The binder covered a mixed surface of its target, a PEGA domain-containing protein from Bacteria candidate phyla: one face of the N-terminal helix, a group of strands bearing small polar side chains, and the loops around them.

Target sequence: MIAFGGYSLWLASKNKKKVQAFLDQNPNAAKVYIKNKIGALGSGSLGVYSVDGEARNMVMMFSEGTKTGFYLTPGAHTITVGYQKTRASLVYQSVNTTYEPTELEIEVEAYKTYQLSFNEKEEHFDFEEKN

The starting design was a 64-residue minibinder of two helices: SLKKIIKILKKILEIIINQKNFLQYFANNTDDEDEKRKIRKMQRFLNKIQRILHKILIIVVASQ

The predicted pose of the binder on its target:
Amino acid sequence: MIAFGGYSLWLASKNKKKVQAFLDQNPNAAKVYIKNKIGALGSGSLGVYSVDGEARNMVMMFSEGTKTGFYLTPGAHTITVGYQKTRASLVYQSVNTTYEPTELEIEVEAYKTYQLSFNEKEEHFDFEEKN
Amino acid sequence: SLKKIIKILKKILEIIINQKNFLQYFANNTDDEDEKRKIRKMQRFLNKIQRILHKILIIVVASQ
């Protein structure tokens, strides 16, 4: 437990340095919040797998307590996103549904904030300006 | 109250899900197989906690 917590903190600290270096070079970056879902009978988790075809280290992920997201430079981007749904049960094992990864073409403006979410009923991703 | 407990449980579950997502991000961005294995062990542990907390949430909601 304590060793697990220490390792998690080390990873988070390492990521914060990477993200801060990115923000130092890109002070006008846009911010995108990821919206997950928590219900009594299950949850949904949205993941960003790549930005502009770059899988590694090019997604500048951040965490702000119960909120998570990533930064983008201003302009047009193609992002690869996915969604996983988990249903909880008292009697049965959890059931996971993994939706097929999708490429989204988005455009972001300097200093602006956006939200990325998944519509479970219509099975599509939504990208909206926040504010 | 039960409503307060529900809110706290949902908040904890959201934090666990965010942590699992960060761990997956790190696992995808490393070439070190030992690091990947360590991260996946942590994700399995978080999965266990998540299942337990969701079962508790079901019970508490049913008690309303």

Each trial mutated the baseline, the best design up to that point. All structures and effects on binding described here were computed predictions, and none was measured.

The first trial combined N18→Y and K38→I. In the binder's first helix, N18 had hydrogen-bonded to target N36 and the T66 backbone and rested on T68; in the second, K38 had touched target Y7. With these mutations introduced, binding was predicted to weaken. The binder could not be placed reliably, leaving its new contacts unknown. Tyrosine may have been too bulky for the space beside the strands, although K38→I could also have contributed.

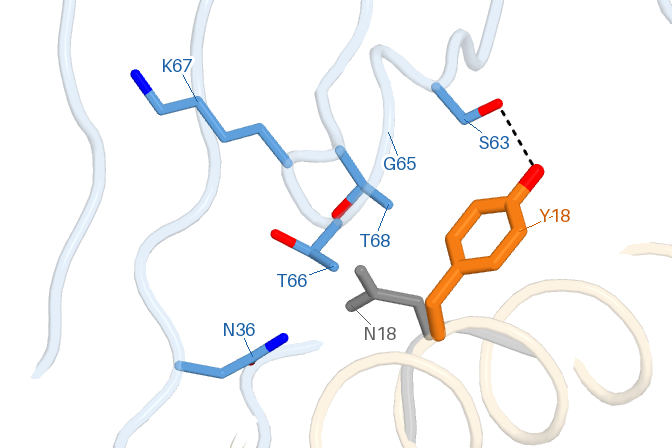
N18→Y near target N36, T66 and T68, with the old side chain gray, the new one orange and target residues blue. Each close-up shows one of several predicted models, with close polar atoms joined by dashes; some don't hold up in repeat predictions, and the text doesn't count them.

The second trial made K11→F and H54→N. Binder K11 had lain against target T66, and H54 against target G42 and A88. The variant's predicted affinity sank below the baseline, and no dependable arrangement of the complex emerged. Asparagine may have lacked the reach of histidine, or phenylalanine may have fitted poorly beside T66.

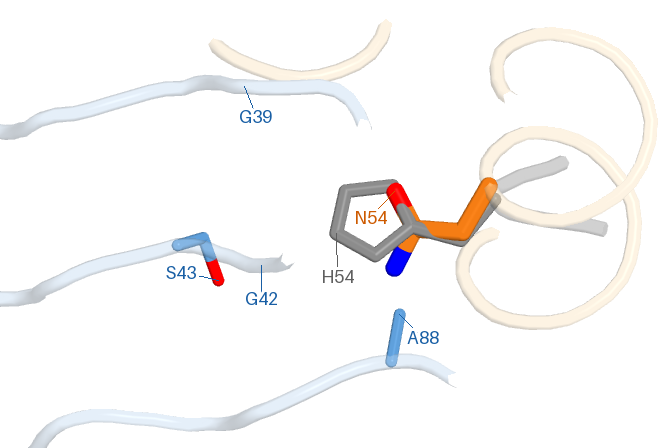
H54→N beside target G39, G42, S43 and A88.

The third trial paired L46→V with I58→R. Binder L46 had touched target F4, and I58 the target loop of A88, S89 and L90. When the binder carried both, its computed affinity held steady, and the baseline was kept. V46 made no lasting contact and R58 retained only L90, suggesting that the lost packing was dispensable.

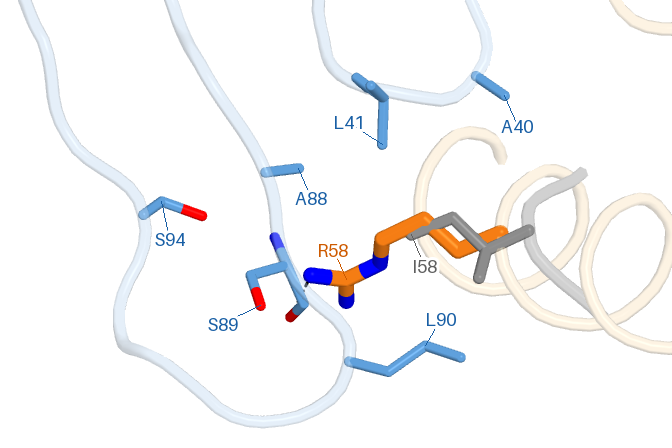
I58→R beside target A88, S89 and L90.

In the fourth trial, K10→P and E14→P replaced first-helix residues that had rested on target I38 and T66, respectively. The mutations compromised predicted affinity and left the binder's position uncertain. Proline lacks the amide hydrogen needed for helical hydrogen bonding, so prolines a turn apart probably disrupted the helix.

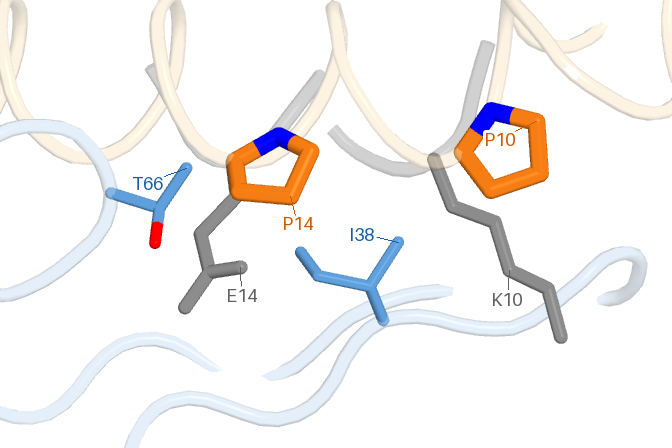
K10→P and E14→P beside target I38 and T66.

The fifth trial introduced N18→G and I39→P. Binder N18 had bridged target N36 and T66, whereas I39, in the second helix, had only grazed target Y7. With these mutations, the target was expected to be held more weakly. No trustworthy contacts could be read. Both glycine and proline tend to destabilize helices, so the cost may have lain in the binder's fold.

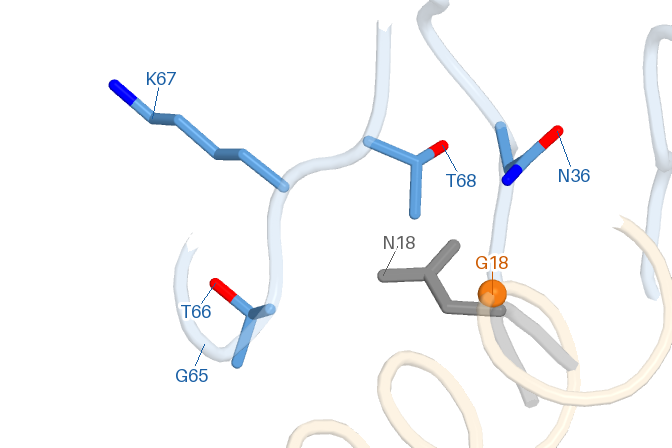
N18→G near target N36, T66 and T68.

The sixth trial made K10→V and I17→S, at first-helix positions that had both packed against target I38. Predicted affinity went down, and the binder found no well-defined placement. A small, polar serine would cover I38 poorly, and valine favors helices less than lysine does, so either could have been responsible. The starting design remained the baseline.

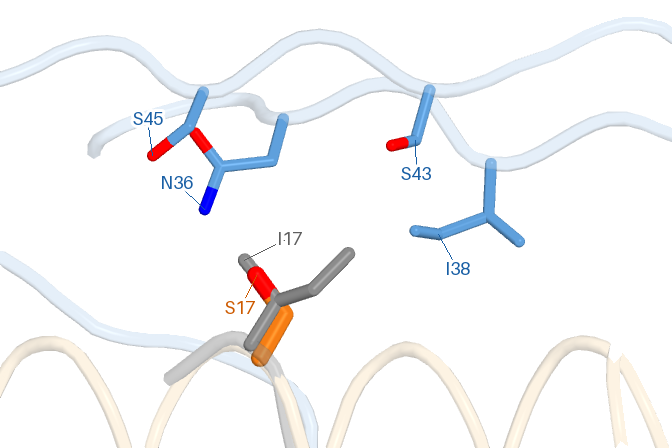
I17→S near target N36, I38, S43 and S45.

The seventh trial changed neighbors in the first helix, N21→Q and F22→M. N21 had hydrogen-bonded to target S45, and F22 had covered target M61, F62 and S63. Once the pair was introduced, binding was predicted to improve, and the variant became the baseline. Q21 kept the bond to S45 and added bonds to target N36, T68 and the L46 backbone. M22 preserved the ring's contacts and reached T68, while binder I17 gained packing against N36. Glutamine's extra methylene plausibly carried its amide into this polar cluster, with flexible methionine fitting alongside, but neither mutation was tested alone.

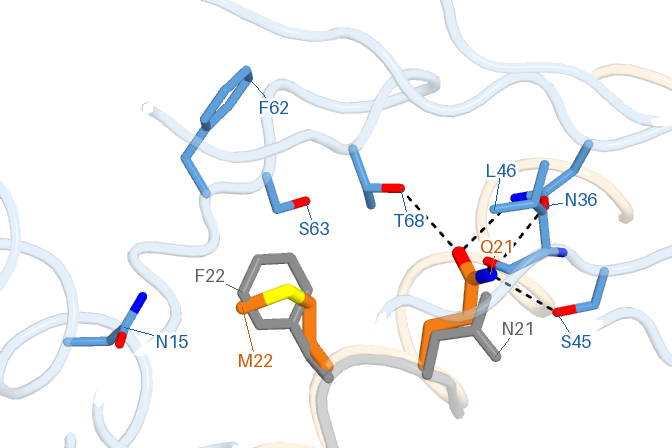
N21→Q and F22→M among target N36, S45, L46, F62, S63 and T68.

The eighth trial combined F26→Y and H54→Q. Binder F26 had leaned on L11 and N15 of the target helix. In this baseline, binder H54 had bonded to the backbone of target G39 and G42 and touched G42 and A88. Modelled affinity rose above the baseline, and both mutations were carried forward. Y26 kept the same partners, while Q54 retained the packing and bonded to the backbone of G39 and A40. A long, flexible amide may have suited this exposed backbone better than histidine or the shorter asparagine, although tyrosine could have shared in the gain.

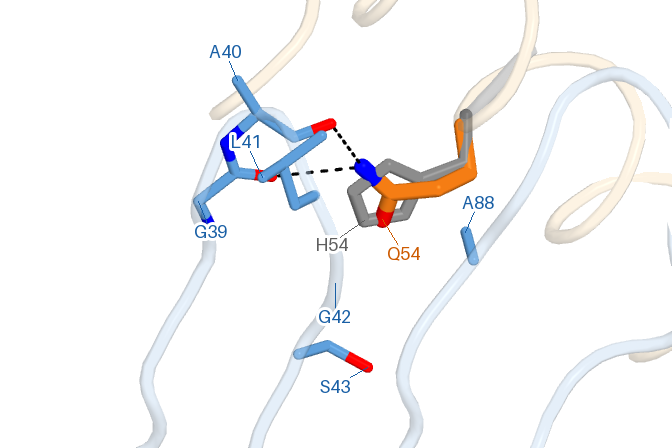
H54→Q beside target G39, A40, G42 and A88.

The ninth trial made K11→V and K36→R. Binder K11 had touched target T66, whereas K36 had no regular partner on the target. With the binder carrying both, predicted affinity held steady, and neither was kept. V11 only brushed T66 and R36 formed no stable contact, suggesting that these positions contributed little.

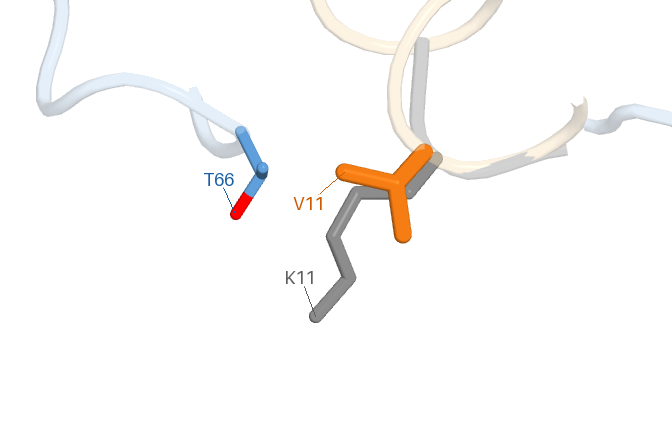
K11→V beside target T66.

The tenth trial introduced Q21→T and M22→S. Binder Q21 had bonded to target N36, S45, T68 and the L46 backbone, and M22 had covered target M61 through S63 and T68. The mutations severely compromised predicted affinity. T21 lost the hydrogen bonds and simply rested on M61, which S22 scarcely reached. Binder Y26 gained contact with target A12, but binder N29 lost its bond to the target N57 backbone. Both new side chains were probably too short to span the gap between helix and strands.

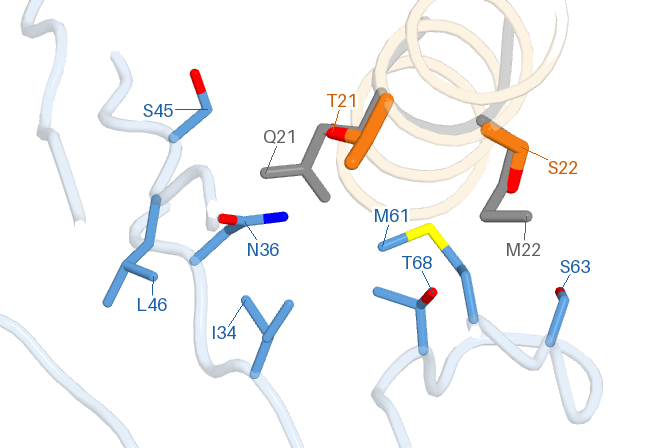
Q21→T and M22→S among target N36, S45, M61 and T68.

The eleventh trial paired I15→F with N18→S. Binder I15 had rested on target T66, and N18 had bonded to target N36 and the T66 backbone. With this pair, the target was predicted to be held more tightly, and both mutations entered the baseline. F15 lay against target G65 and S18 against T66, while the asparagine's hydrogen bonds and binder K11's contact with T66 disappeared. These contacts did not readily explain the gain. Perhaps the ring fitted well over the glycine, and serine, unlike tyrosine, left room beside the loop.

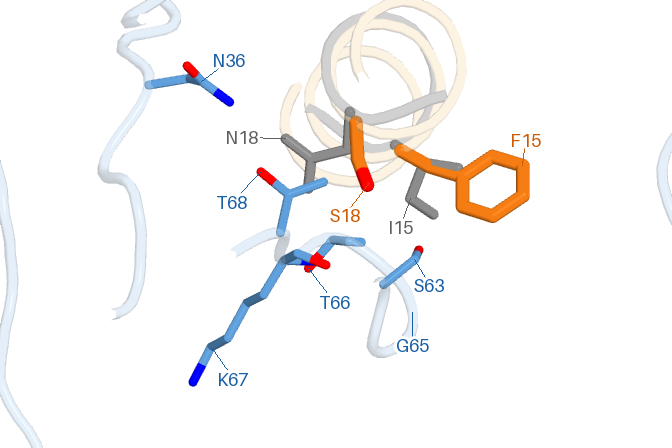
I15→F and N18→S near target N36, G65, T66 and T68.

The twelfth trial made L13→I and A62→M. Binder L13 had packed against target I38, and A62, near the binder's C terminus, had lacked a consistent contact. Predicted affinity stayed about the same, and the baseline stood. I13 still met I38, M62 skimmed target L90, and binder S18 gained a bond to the target G65 backbone. Either aliphatic isomer apparently served to cover I38.

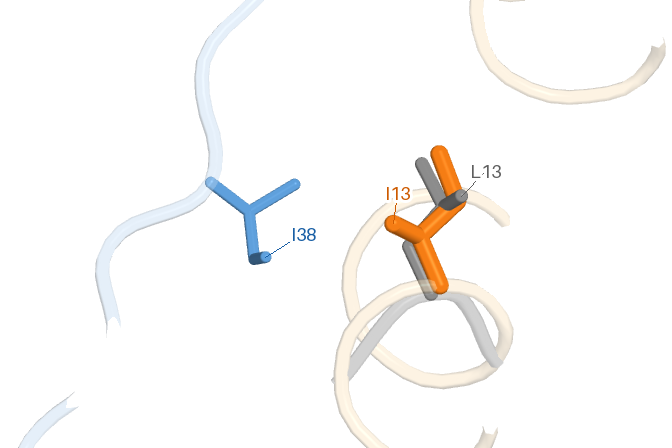
L13→I beside target I38.

In the thirteenth trial, Y26→F accompanied F45→M. Binder Y26 had rested on target L11 and N15, and F45 on target M1. With both introduced, binding was predicted to change little, so the baseline was retained. F26 kept the same partners, and M45 settled on target F4 instead of M1. The tyrosine hydroxyl thus seemed unimportant, hinting that H54→Q had mattered more in the eighth trial.

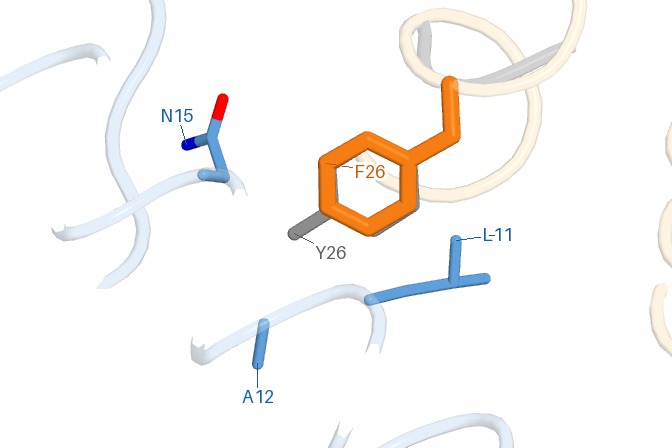
Y26→F beside target L11, A12 and N15.

The fourteenth trial combined N28→W and I58→V. Binder N28, late in the first helix, had touched target R56, and I58 had spanned target A88, S89 and L90. The variant's computed affinity fell below the baseline. W28 reached target Y49 as well as R56, while V58 kept only L90. Arginine at position 58 had given up the same contacts without evident cost, so that loss alone was a weak explanation. The bulk of tryptophan, or valine's small size and poorer helix preference, may have mattered instead.

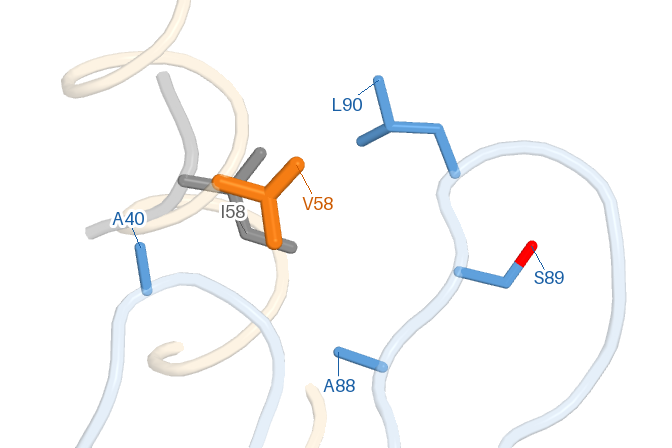
I58→V beside target A40, A88, S89 and L90.

The fifteenth trial made K41→Q and K55→R in the second helix, where the lysines had touched target F4 and L90, respectively. For a binder carrying both, affinity was expected to hold steady, and neither was adopted. Q41 only grazed F4, R55 stayed on L90, and binder Y25 gained contact with target R56. Arginine's aliphatic stem probably substituted for that of lysine.

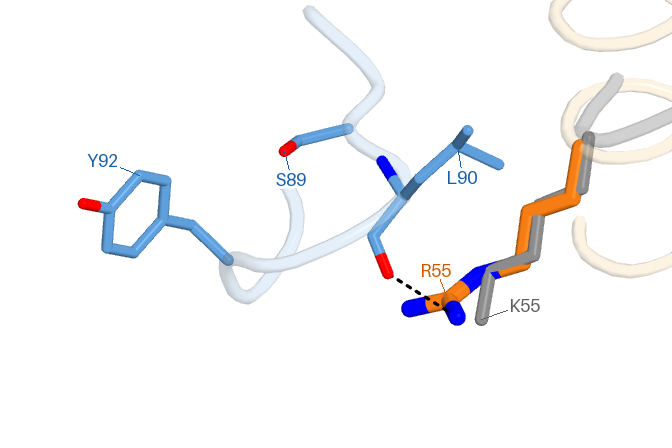
K55→R beside target S89, L90 and Y92.

The sixteenth trial paired Y26→F with N28→E. Binder Y26 had lain on target L11 and N15, and N28 on target R56. The mutations left predicted affinity about level, and the baseline was unchanged. F26 preserved the packing and E28 formed a salt bridge with R56, but binder N29 lost its bond to the target N57 backbone and binder E35 its salt bridge with target K14. The gain and losses may have cancelled.

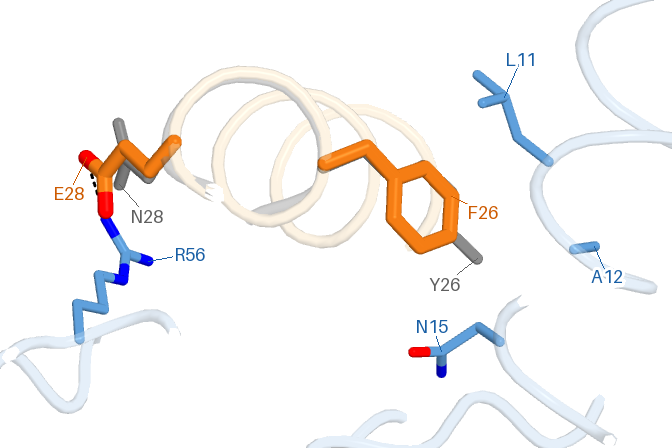
Y26→F and N28→E near target L11, N15 and R56.

The seventeenth trial introduced Y26→L and K41→E. Both binder residues had faced the target's N-terminal helix, Y26 at L11 and N15, and K41 at F4. With these mutations, the target was predicted to be held far more weakly. L26 kept the same partners, but E41 made no lasting contact. Binder M22 lost target T68 and binder E35 lost its bond to target Y7, although binder S18 gained one to the target G65 backbone. Since phenylalanine at 26 and glutamine at 41 had been tolerated, the likely cause was the missing aromatic ring, the new negative charge, or both.

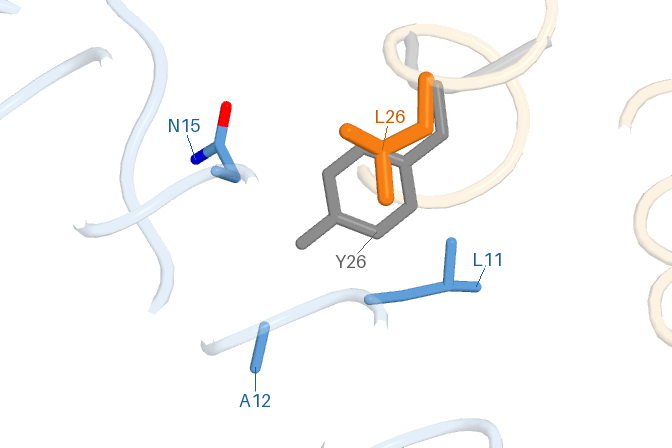
Y26→L beside target L11, A12 and N15.

The best design was therefore that of the eleventh trial, carrying I15→F, N18→S, N21→Q, F22→M, F26→Y and H54→Q. Its predicted binding was far better than that of the starting design, and its interface was modelled with confidence.

Final sequence: SLKKIIKILKKILEFIISQKQMLQYYANNTDDEDEKRKIRKMQRFLNKIQRILQKILIIVVASQ

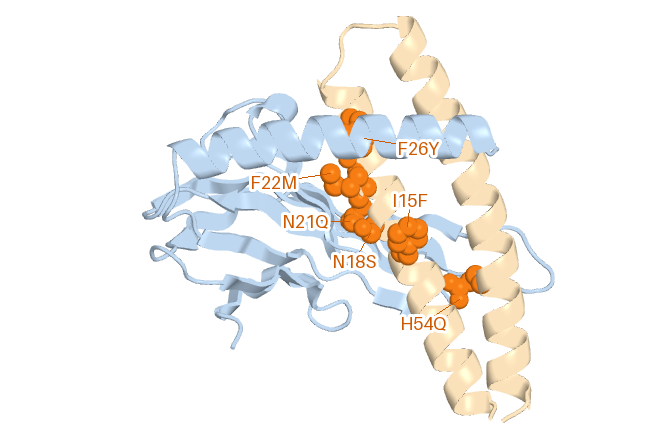
The final complex, with the target pale blue, the binder pale orange and side chains that differ from the start as orange spheres.

Overall, the predictions favored a first helix that reached the target strands with long side chains: glutamine at binder position 21 for target N36, S45, T68 and the L46 backbone, and methionine at 22 over target M61 through S63. They also favored phenylalanine at 15 together with serine at 18 beside target G65 and T66, aliphatic residues at 13 and 17 on target I38, and an aromatic ring at 26 against target L11 and N15. On the second helix, they favored glutamine at 54 for the backbone of target G39 and A40. Binder Y25, M42 and Q50 also contributed contacts but were never varied.

The predictions disfavored variants with proline or glycine within the helices, short side chains at 21 and 22, or leucine at 26 with glutamate at 41. Serine at 17, tyrosine at 18, tryptophan at 28 and asparagine at 54 also appeared in variants predicted to bind more weakly. Because every mutation came with a partner, each single-position preference remained an inference.